# Nanobody substitutions against the recombinase XerD

The target is the integrase/recombinase XerD from Eubacteriales; the sequence shown may be one domain of it.

Target sequence: MQELKLLTENYLSYCLYRKNLNPKTIKAYSIDLNQFINFMEYSRYEINKGGVSNYLTHIHKIFKPKTIKRKIACLKAFFNYLE

Starting nanobody, numbered sequentially: QVQLVESGGGLVQAGGSLRLSCAASGNLTKPYVMGWYRQTPGSQRELVATIKRNIGTGAGNTNYVDSVKGRFTISGDNAKNTVYLQMSSLKPEDTAVYYCNLVQVRSSEMSLYRYWGQGTQVTVSS

Co-folded model of the target and the binder:
């Protein structure tokens, strides 16, 4: 997970300086990505189809639909950036 | 499948320099992240530096942990799937086994595939 934390910092810097996203959006992305990374570290799930499905199940239990949609969109954008 | 071959470790006096190399082979047509980790006996592997590779134009993003900033430089050869760790101003606390790491991302599945080298010993004498 150490590499993902660094890659998150790269992604947020890219969003700020190259995409010129506002700081409120950057802060929201940071929250969403850190929650994902912390969940995967705590649970010790592999970052694969099954492990991510467990994260999706987790957030569906505790967040409202609008927040879930935002978190999923953020994850997709992050993984697209990494690919 | 990806295979990693490390080289360049050895014994060096404090204040000296070493250059580590890691050559990657296999299916590397999409972007990937390479990096260096190090491990001392009785401790977990710690990240040292990362570089994003195969991102089209421009240099890949690099990252360093604070303890090596200004002393270590990670770089890549665009013509080869090889990364280097240039280590300068070496200190006895830099003594460790250094491991090369490669991560591929498959965004459609939100998946990471990780590969490790066998490690190369770096020893810095006082």
């Amino acid at each position: 997970m150490q590499e993902l934390k660094l890659l998150t910092e790269n992604y947020l810097s890219y969003c700020l300086y190259r995409k010129n996203l506002n700081p409120k959006t950057i802060k929201a992305y940071s929250i969403d990505l850190n929650q994902f990374i912390n969940f995967m570290e705590y649970s010790r799930y592999e970052i694969n189809k099954g492990g991510v499905s467990n994260y999706l199940t987790h957030i569906h239990k505790i967040f409202k639909p609008k927040t879930i949609k935002r978190k999923i969109a953020c994850l997709k954008a992050f993984f697209n950036y990494l690919e | 499948q990806v295979q990693l071959v490390e080289s360049g470790g050895g014994l060096v006096q404090a204040g000296g320099s070493l250059r580590l190399s890691c050559a990657a082979s296999g299916n590397l047509t999409k972007p990937y992240v390479m990096g260096w980790y190090r491990q001392t006996p009785g401790s977990q592997r710690e990240l040292v530096a990362t570089i994003k590779r195969n991102i089209g134009t421009g240099a890949g993003n690099t990252n360093y942990v604070d303890s090596v900033k200004g002393r270590f430089t990670i770089s890549g050869d665009n013509a080869k799937n090889t990364v280097y760790l240039q280590m300068s101003s070496l200190k006895p606390e830099d003594t460790a086994v250094y491991y090369c790491n490669l991560v591929q991302v498959r965004s459609s599945e939100m998946s990471l595939y990780r590969y490790w080298g066998q490690g190369t010993q770096v020893t810095v004498s006082s």

Every structure and every binding outcome below is computed by a model, and none of it has been measured in an experiment.

## K30R and P31G

This mutant carries two neighboring substitutions in CDR1, K30R and P31G, and is predicted to improve binding over the starting sequence. In that parent sequence, K30 forms a salt bridge with target residue E83, and P31 packs against the same glutamate. In the mutant, R30 has no lasting contact and G31 only grazes L82 and E83 of the target. Two CDR3 residues, V105 and S107, also stop packing on E83, while K52 in CDR2 now packs on target Y81. These contacts do not explain the gain, since more is lost around E83 than is won at Y81. The two substitutions were made together, so neither can be credited alone. Both are carried forward.

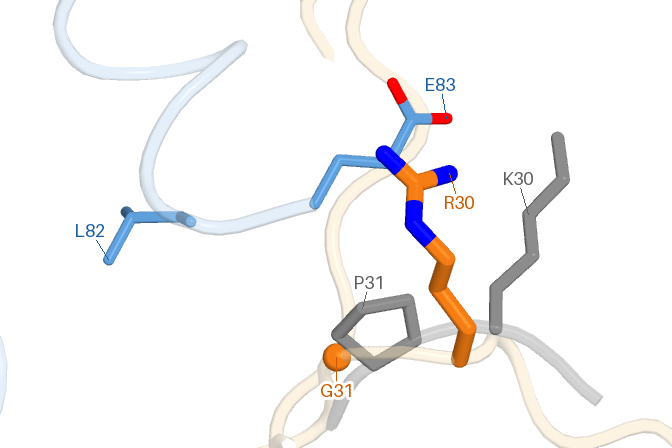
Close-up of K30R and P31G, with the old side chains in gray, the new ones in orange, and target residues L82 and E83 in blue. Here and below, any dashes link polar atoms that lie close in one sampled model; the text follows the consensus of the predictions, so the two can differ.

## G31D and L112N

G31D in CDR1 and L112N in CDR3 are computed to be strongly unfavorable together. In the parent sequence, G31 lies lightly against target residues L82 and E83. L112 does more: it packs on L4 and I47 of the target, and its backbone pairs with that of I47. For the mutant, the model does not settle on a binding mode it trusts, so there are no new contacts to compare. Both changes are plausible causes: D31 would bring a negative charge near the acidic E83, and N112 would put a polar side chain against greasy L4 and I47. The pair does not show which matters more. The parent sequence stays unchanged.

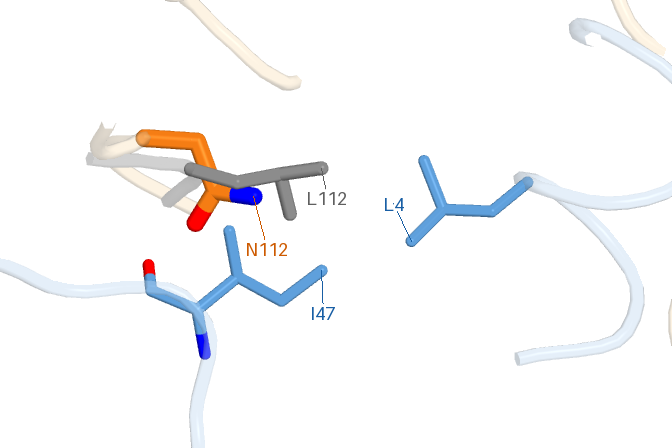
Close-up of L112N, with target residues L4 and I47.

## G31I and S111W

With G31I in CDR1 and S111W in CDR3, the mutant is expected to be a far weaker binder. The parent's G31 makes only slight contact with L82 and E83, and S111 packs on target N48. Once again the modelled complex has no reliable pose, so the fate of these contacts is unknown. Both substitutions replace a very small side chain with a much larger one, and the likely inference is that at least one of these places lacks the room. Which one cannot be said. Neither substitution is kept.

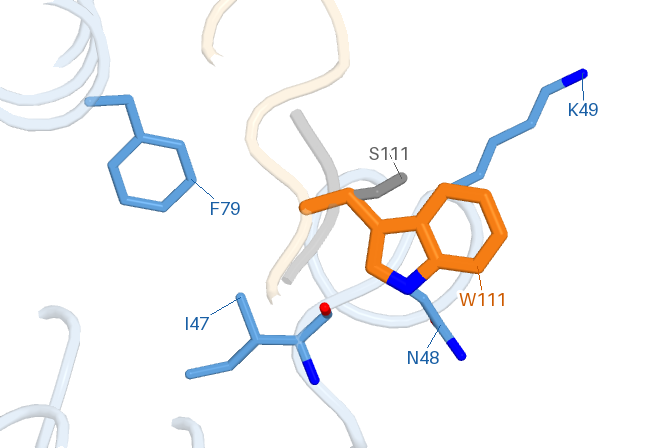
Close-up of S111W, with target residues I47, N48, K49 and F79.

## L112Y and R114K

L112Y and R114K, both in CDR3, are together predicted to impair binding. On paper the mutant loses nothing at these positions. Y112 still packs on target L4 and I47 and keeps its backbone pairing with I47, and it adds packing and a side-chain hydrogen bond to target E3. K114 keeps the salt bridge that R114 makes with E3. The contacts therefore do not account for the poorer prediction. They do show that an extra hydrogen bond is no guarantee of a better complex. The parent sequence keeps L112 and R114.

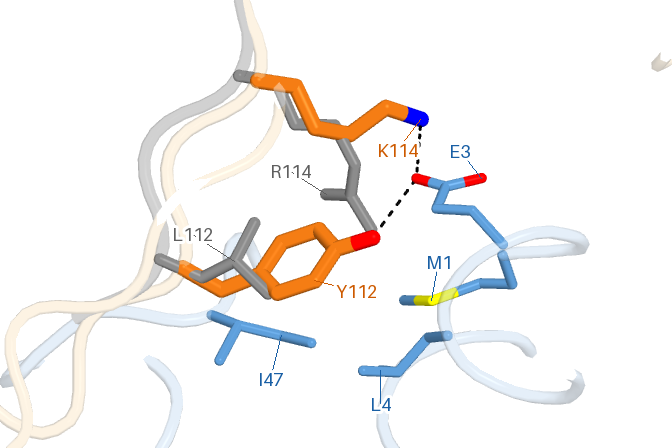
Close-up of L112Y and R114K, with target residues M1, E3, L4 and I47.

## S107A and L112F

The mutant with S107A and L112F, again both in CDR3, is computed to be favorable relative to the parent sequence. S107 packs on target F79 and N80 and uses its side chain to hydrogen-bond N80 and E83. A107 gives up those side-chain bonds, but packs on F79, N80 and E83 and bonds to E83 through its own backbone. At position 112, leucine packs on L4 and I47; phenylalanine reaches F79 and L82 as well, and the backbone pairing with I47 stays.

Nearby, framework residue L47 trades its contacts with Q2 and L6 for packing on E3, N63 gains a hydrogen bond to N10, and the side chain of S111 gains one to the backbone of K49. A reasonable inference is that the larger, wholly nonpolar ring of F112 suits this greasy surface, although S107A may share the credit. Both substitutions join the parent sequence.

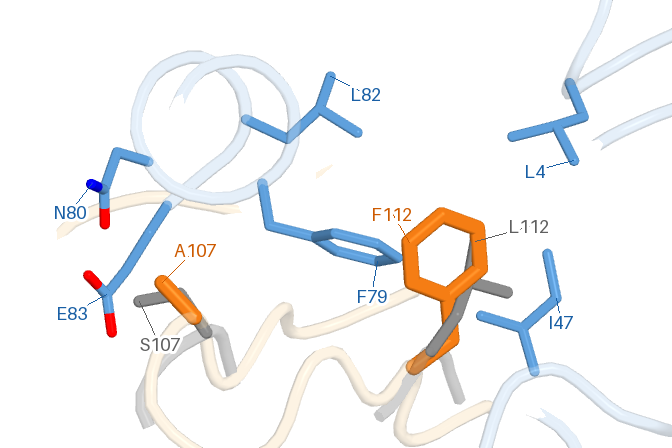
Close-up of S107A and L112F, with target residues L4, I47, F79, N80, L82 and E83.

## V105N and R114G

V105N and R114G in CDR3 are predicted to destabilize the complex severely. In the parent sequence, V105 packs on target F79, L82 and E83, while R114 holds a salt bridge with E3. The model finds no trustworthy placement for the mutant. Glycine has no side chain with which to form a salt bridge, and asparagine is a poorer match than valine for the nonpolar F79 and L82, so either loss could contribute. Their shares cannot be separated. V105 and R114 stay.

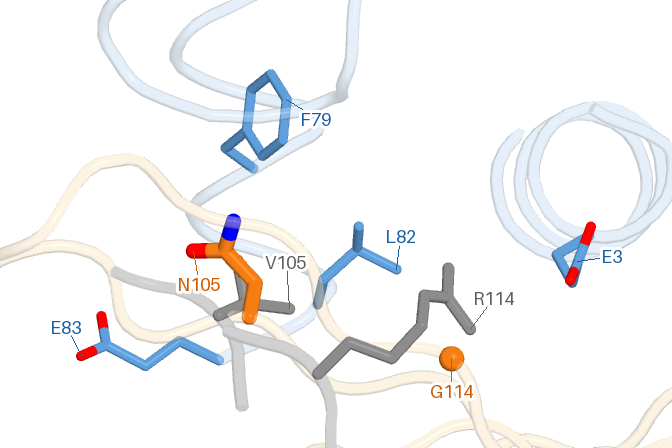
Close-up of V105N and R114G, with target residues E3, F79, L82 and E83.

## K52V and E109D

K52V in CDR2 and E109D in CDR3 make a mutant that is expected to be a stronger binder than its parent. K52 packs on target Y81 and L82, and its side chain hydrogen-bonds the backbone of Y81. V52 leaves that area and packs on L6 and N10 instead. E109 only skims target K49, whereas D109 packs on it.

The whole pose shifts, so the effects spread. T29 now packs on E83, and R30 takes over at Y81, packing there and hydrogen-bonding its backbone. In exchange, L47 no longer packs on Q2 or E3, and N63 loses its bond to N10. The nonpolar V52 plausibly suits L6 better than a charged lysine would, but the shift and the second substitution prevent a clean attribution. Both changes are carried forward.

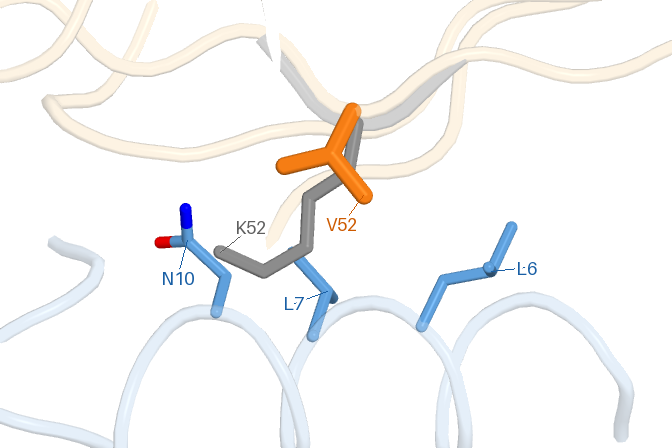
Close-up of K52V, with the old binder laid onto the new pose and target residues L6, L7 and N10.

## T29P and N54G

The substitutions T29P in CDR1 and N54G in CDR2 are together computed to be highly unfavorable. T29 packs on target E83, and its side chain hydrogen-bonds the backbone of L82; P29 keeps only the packing. N54 packs on N10 and hydrogen-bonds both N10 and Y81, all of which disappears with G54. Framework residue N61 also loses its hydrogen bond to target E9. The simplest inference is that the complex suffers from losing polar side chains that were satisfying polar partners. The mutant does not rank T29 against N54, and the parent sequence retains both.

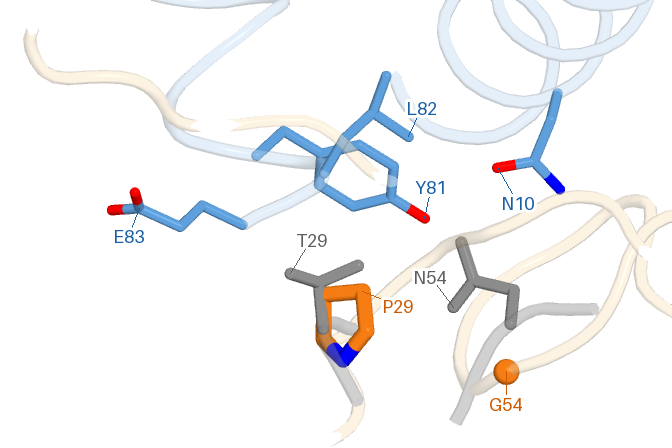
Close-up of T29P and N54G, with target residues N10, Y81, L82 and E83.

## R30N and G31Q

This mutant changes the CDR1 tip with R30N and G31Q, and it is predicted to bind far more weakly. R30 packs on target Y81, hydrogen-bonds the Y81 backbone through its side chain, and pairs backbone to backbone with L82 and E83. N30 turns to E83 alone, packing on it and bonding to its backbone.

Q31 looks busy: it packs on Y81 and L82, hydrogen-bonds N10 and Y81, and keeps the backbone pairing G31 has with L82. However, N54 loses its own hydrogen bonds to N10 and Y81. V33 also stops packing on L6, while L47 regains packing on Q2. It seems likely that Q31 displaces N54 from its partners rather than adding to them. R30 and G31 remain in the parent sequence.

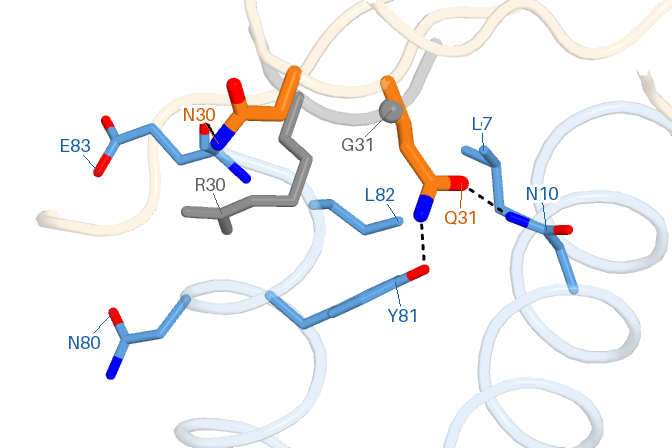
Close-up of R30N and G31Q, with target residues L7, N10, N80, Y81, L82 and E83.

## Y32F and F112L

Combining Y32F in CDR1 with F112L in CDR3 is predicted to impair binding. Residue 32 touches target L7 only lightly, whether it is tyrosine or phenylalanine. The visible change is at position 112. F112 packs on E3, L4, L7, I47 and F79 of the target; L112 packs on I47 alone, though the backbone pairing there survives. Elsewhere, N61 loses its hydrogen bond to E9, V105 its packing on E83, and M110 its packing on K76. The smaller leucine probably covers too little of the nonpolar surface, but Y32F was not tested alone. The parent sequence keeps Y32 and F112.

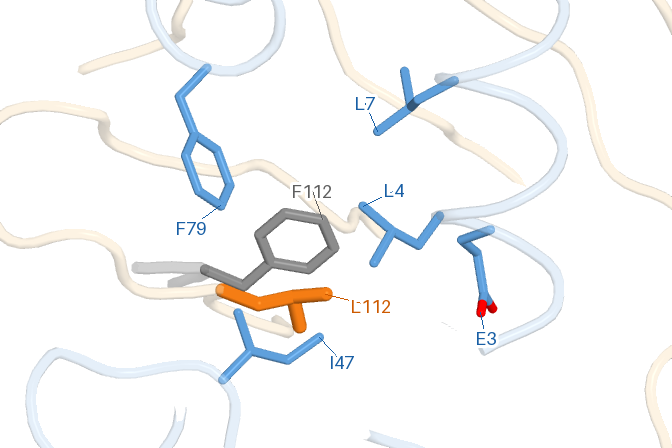
Close-up of F112L, with target residues E3, L4, L7, I47 and F79.

## Y32F and M110R

Y32F returns here alongside M110R in CDR3, and the mutant is expected to be a much weaker binder. F32 again brushes L7 just as Y32 does. M110 packs on target V52, L75, K76 and F79. R110 keeps V52 and F79, loses L75 and K76, and gains a backbone pairing with N48.

There are further losses: R30 no longer pairs with E83, V33 leaves L6, and V105 leaves E83. T57 gains packing on Y14. A positive charge is a doubtful fit for a mostly nonpolar site that also contains the positively charged K76, which may explain much of the drop. M110 stays in the parent sequence.

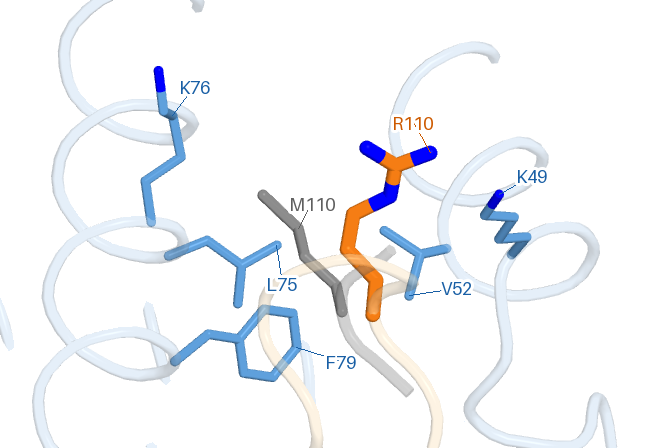
Close-up of M110R, with target residues K49, V52, L75, K76 and F79.

## Y32H and S111T

Y32H in CDR1 and S111T in CDR3 leave predicted binding essentially unchanged. H32 has the same faint contact with target L7 that Y32 has. T111 still packs on N48, as S111 does, but no longer hydrogen-bonds the backbone of K49. That bond therefore appears to count for little, unless the other substitution offsets its loss. With no predicted advantage, the mutant does not replace its parent.

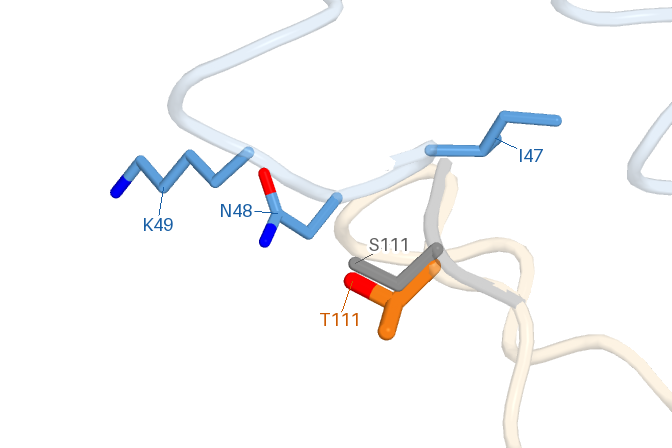
Close-up of S111T, with target residues I47, N48 and K49.

## T29S and N54H

T29S in CDR1 and N54H in CDR2 are together computed to be unfavorable. S29 keeps the packing on target E83 but loses the hydrogen bond to the backbone of L82. H54 leaves N10 altogether; it packs on Y81 and bonds to the backbone of that residue instead.

R30 moves as well. It gives up its contacts with Y81 and its backbone pairing with E83, then packs on E83 and hydrogen-bonds the backbones of N80 and E83. One possible reading is that the larger H54 takes the place of R30 at Y81. T29 and N54 are retained, with their separate contributions unresolved.

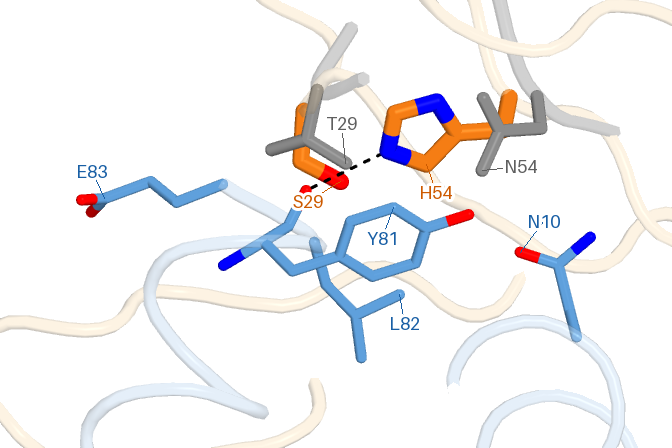
Close-up of T29S and N54H, with target residues N10, Y81, L82 and E83.

## Y32R and A107I

With Y32R in CDR1 and A107I in CDR3, the complex is predicted to be strongly destabilized. R32 still only skims L7. I107 packs on the same target residues as A107, namely F79, N80 and E83, but the backbone hydrogen bond to E83 is gone. R30 also loses its backbone pairing with E83, and N54 its hydrogen bonds to N10 and Y81. The bulkier isoleucine may hold the loop too far away for that backbone bond, although the new charge at position 32 could also do harm. Neither substitution enters the parent sequence.

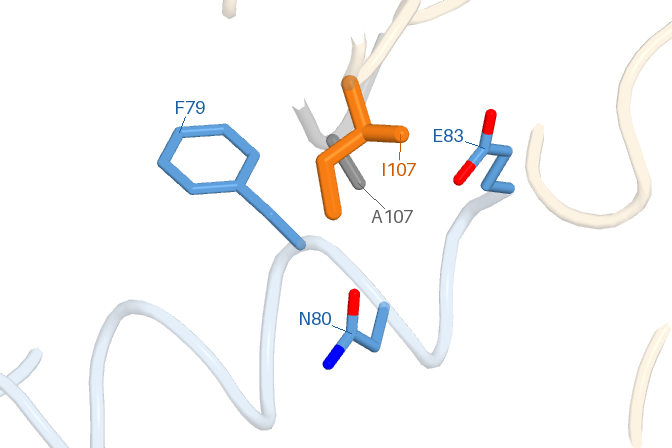
Close-up of A107I, with target residues F79, N80 and E83.

## R30Y and N101Q

The mutant with R30Y in CDR1 and N101Q in CDR3 is expected to be a weaker binder. Y30 still packs on target Y81 and keeps the backbone pairing with L82 and E83, but the side-chain hydrogen bond to the backbone of Y81 is lost. At position 101, both asparagine and glutamine barely reach E3. V33 loses its packing on L6, and N54 its bond to Y81. Losing that hydrogen bond from R30 is a plausible part of the cost. R30 and N101 stay in place.

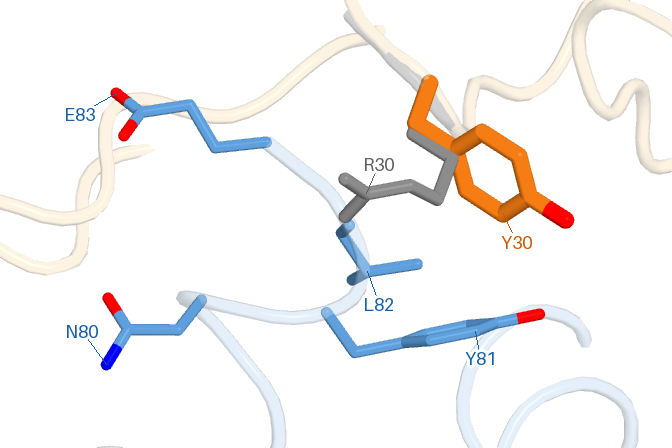
Close-up of R30Y, with target residues N80, Y81, L82 and E83.

## T57V and F112Y

T57V in CDR2 and F112Y in CDR3 are predicted to impair binding greatly. T57 lightly touches target N10 and R18; V57 touches only R18. Y112 gains a side-chain hydrogen bond to E3 and keeps the backbone pairing with I47, but of all the packing F112 provides, only that on I47 remains.

R106 gains a salt bridge with E83, and R30 packs there too. Against this, N61 loses its bond to E9, V105 its packing on E83, and M110 its packing on L75. The polar hydroxyl of tyrosine probably suits this greasy patch poorly, and the new polar contacts do not make up for it in the prediction. The parent sequence is unchanged.

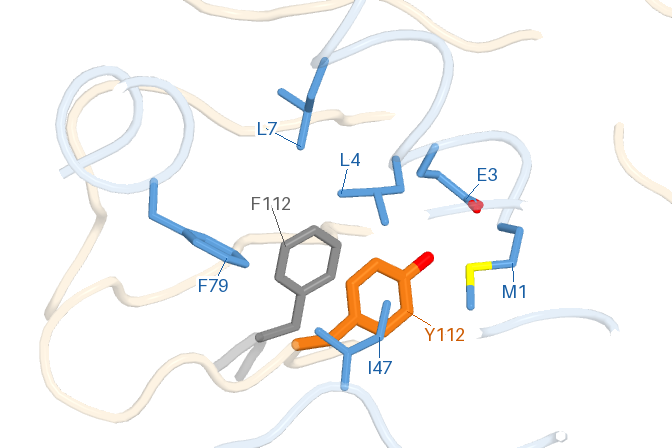
Close-up of F112Y, with target residues M1, E3, L4, L7, I47 and F79.

## The final sequence

The best-ranked sequence is the K52V and E109D mutant, which also carries K30R, P31G, S107A and L112F. It is predicted to bind far better than the starting nanobody.

Final nanobody: QVQLVESGGGLVQAGGSLRLSCAASGNLTRGYVMGWYRQTPGSQRELVATIVRNIGTGAGNTNYVDSVKGRFTISGDNAKNTVYLQMSSLKPEDTAVYYCNLVQVRASDMSFYRYWGQGTQVTVSS

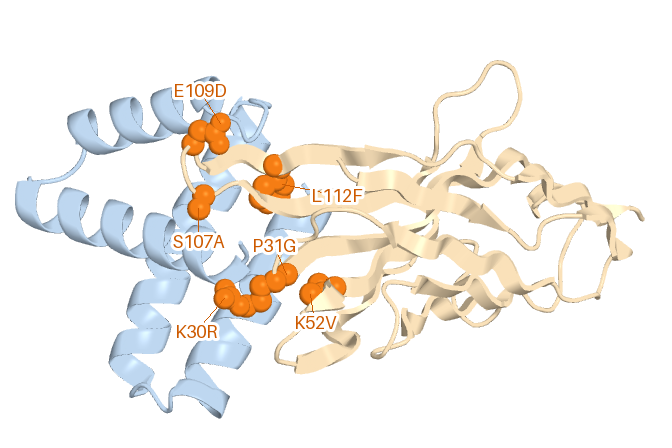
The whole final complex, with the target in pale blue, the binder in pale orange, and the side chains that differ from the start as orange spheres.

## What this target wants from a binder

The predictions favor a nonpolar CDR3 core. Position 112 is the best supported: phenylalanine covers L4, L7, I47 and F79, and mutants with leucine, tyrosine or asparagine there all fare worse, though always with a second substitution present. M110 and V105 extend this nonpolar contact toward V52, L75, F79 and L82, and a charged or polar replacement looks risky at either.

Position 107 appears to want a small residue that lets the backbone reach E83. Position 111 tolerates serine or threonine, while tryptophan is doubtful. R114 pairs with E3; lysine keeps that contact, but neither lysine nor glycine appears in a mutant that improves.

At the edge formed by N10 and Y81 to E83, the predictions favor T29, R30, G31 and N54 as a cooperating set. Glycine at 31 keeps space free, and larger or acidic residues there accompany large predicted losses. V52 suits the neighborhood of L6 and N10, and D109 sits well beside K49, but these two arrived together and their shares are unknown. Position 32 has little contact and offers little to work with.

Above all, avoid trading nonpolar coverage for a new hydrogen bond, and avoid bulk where the loops lie close to the target.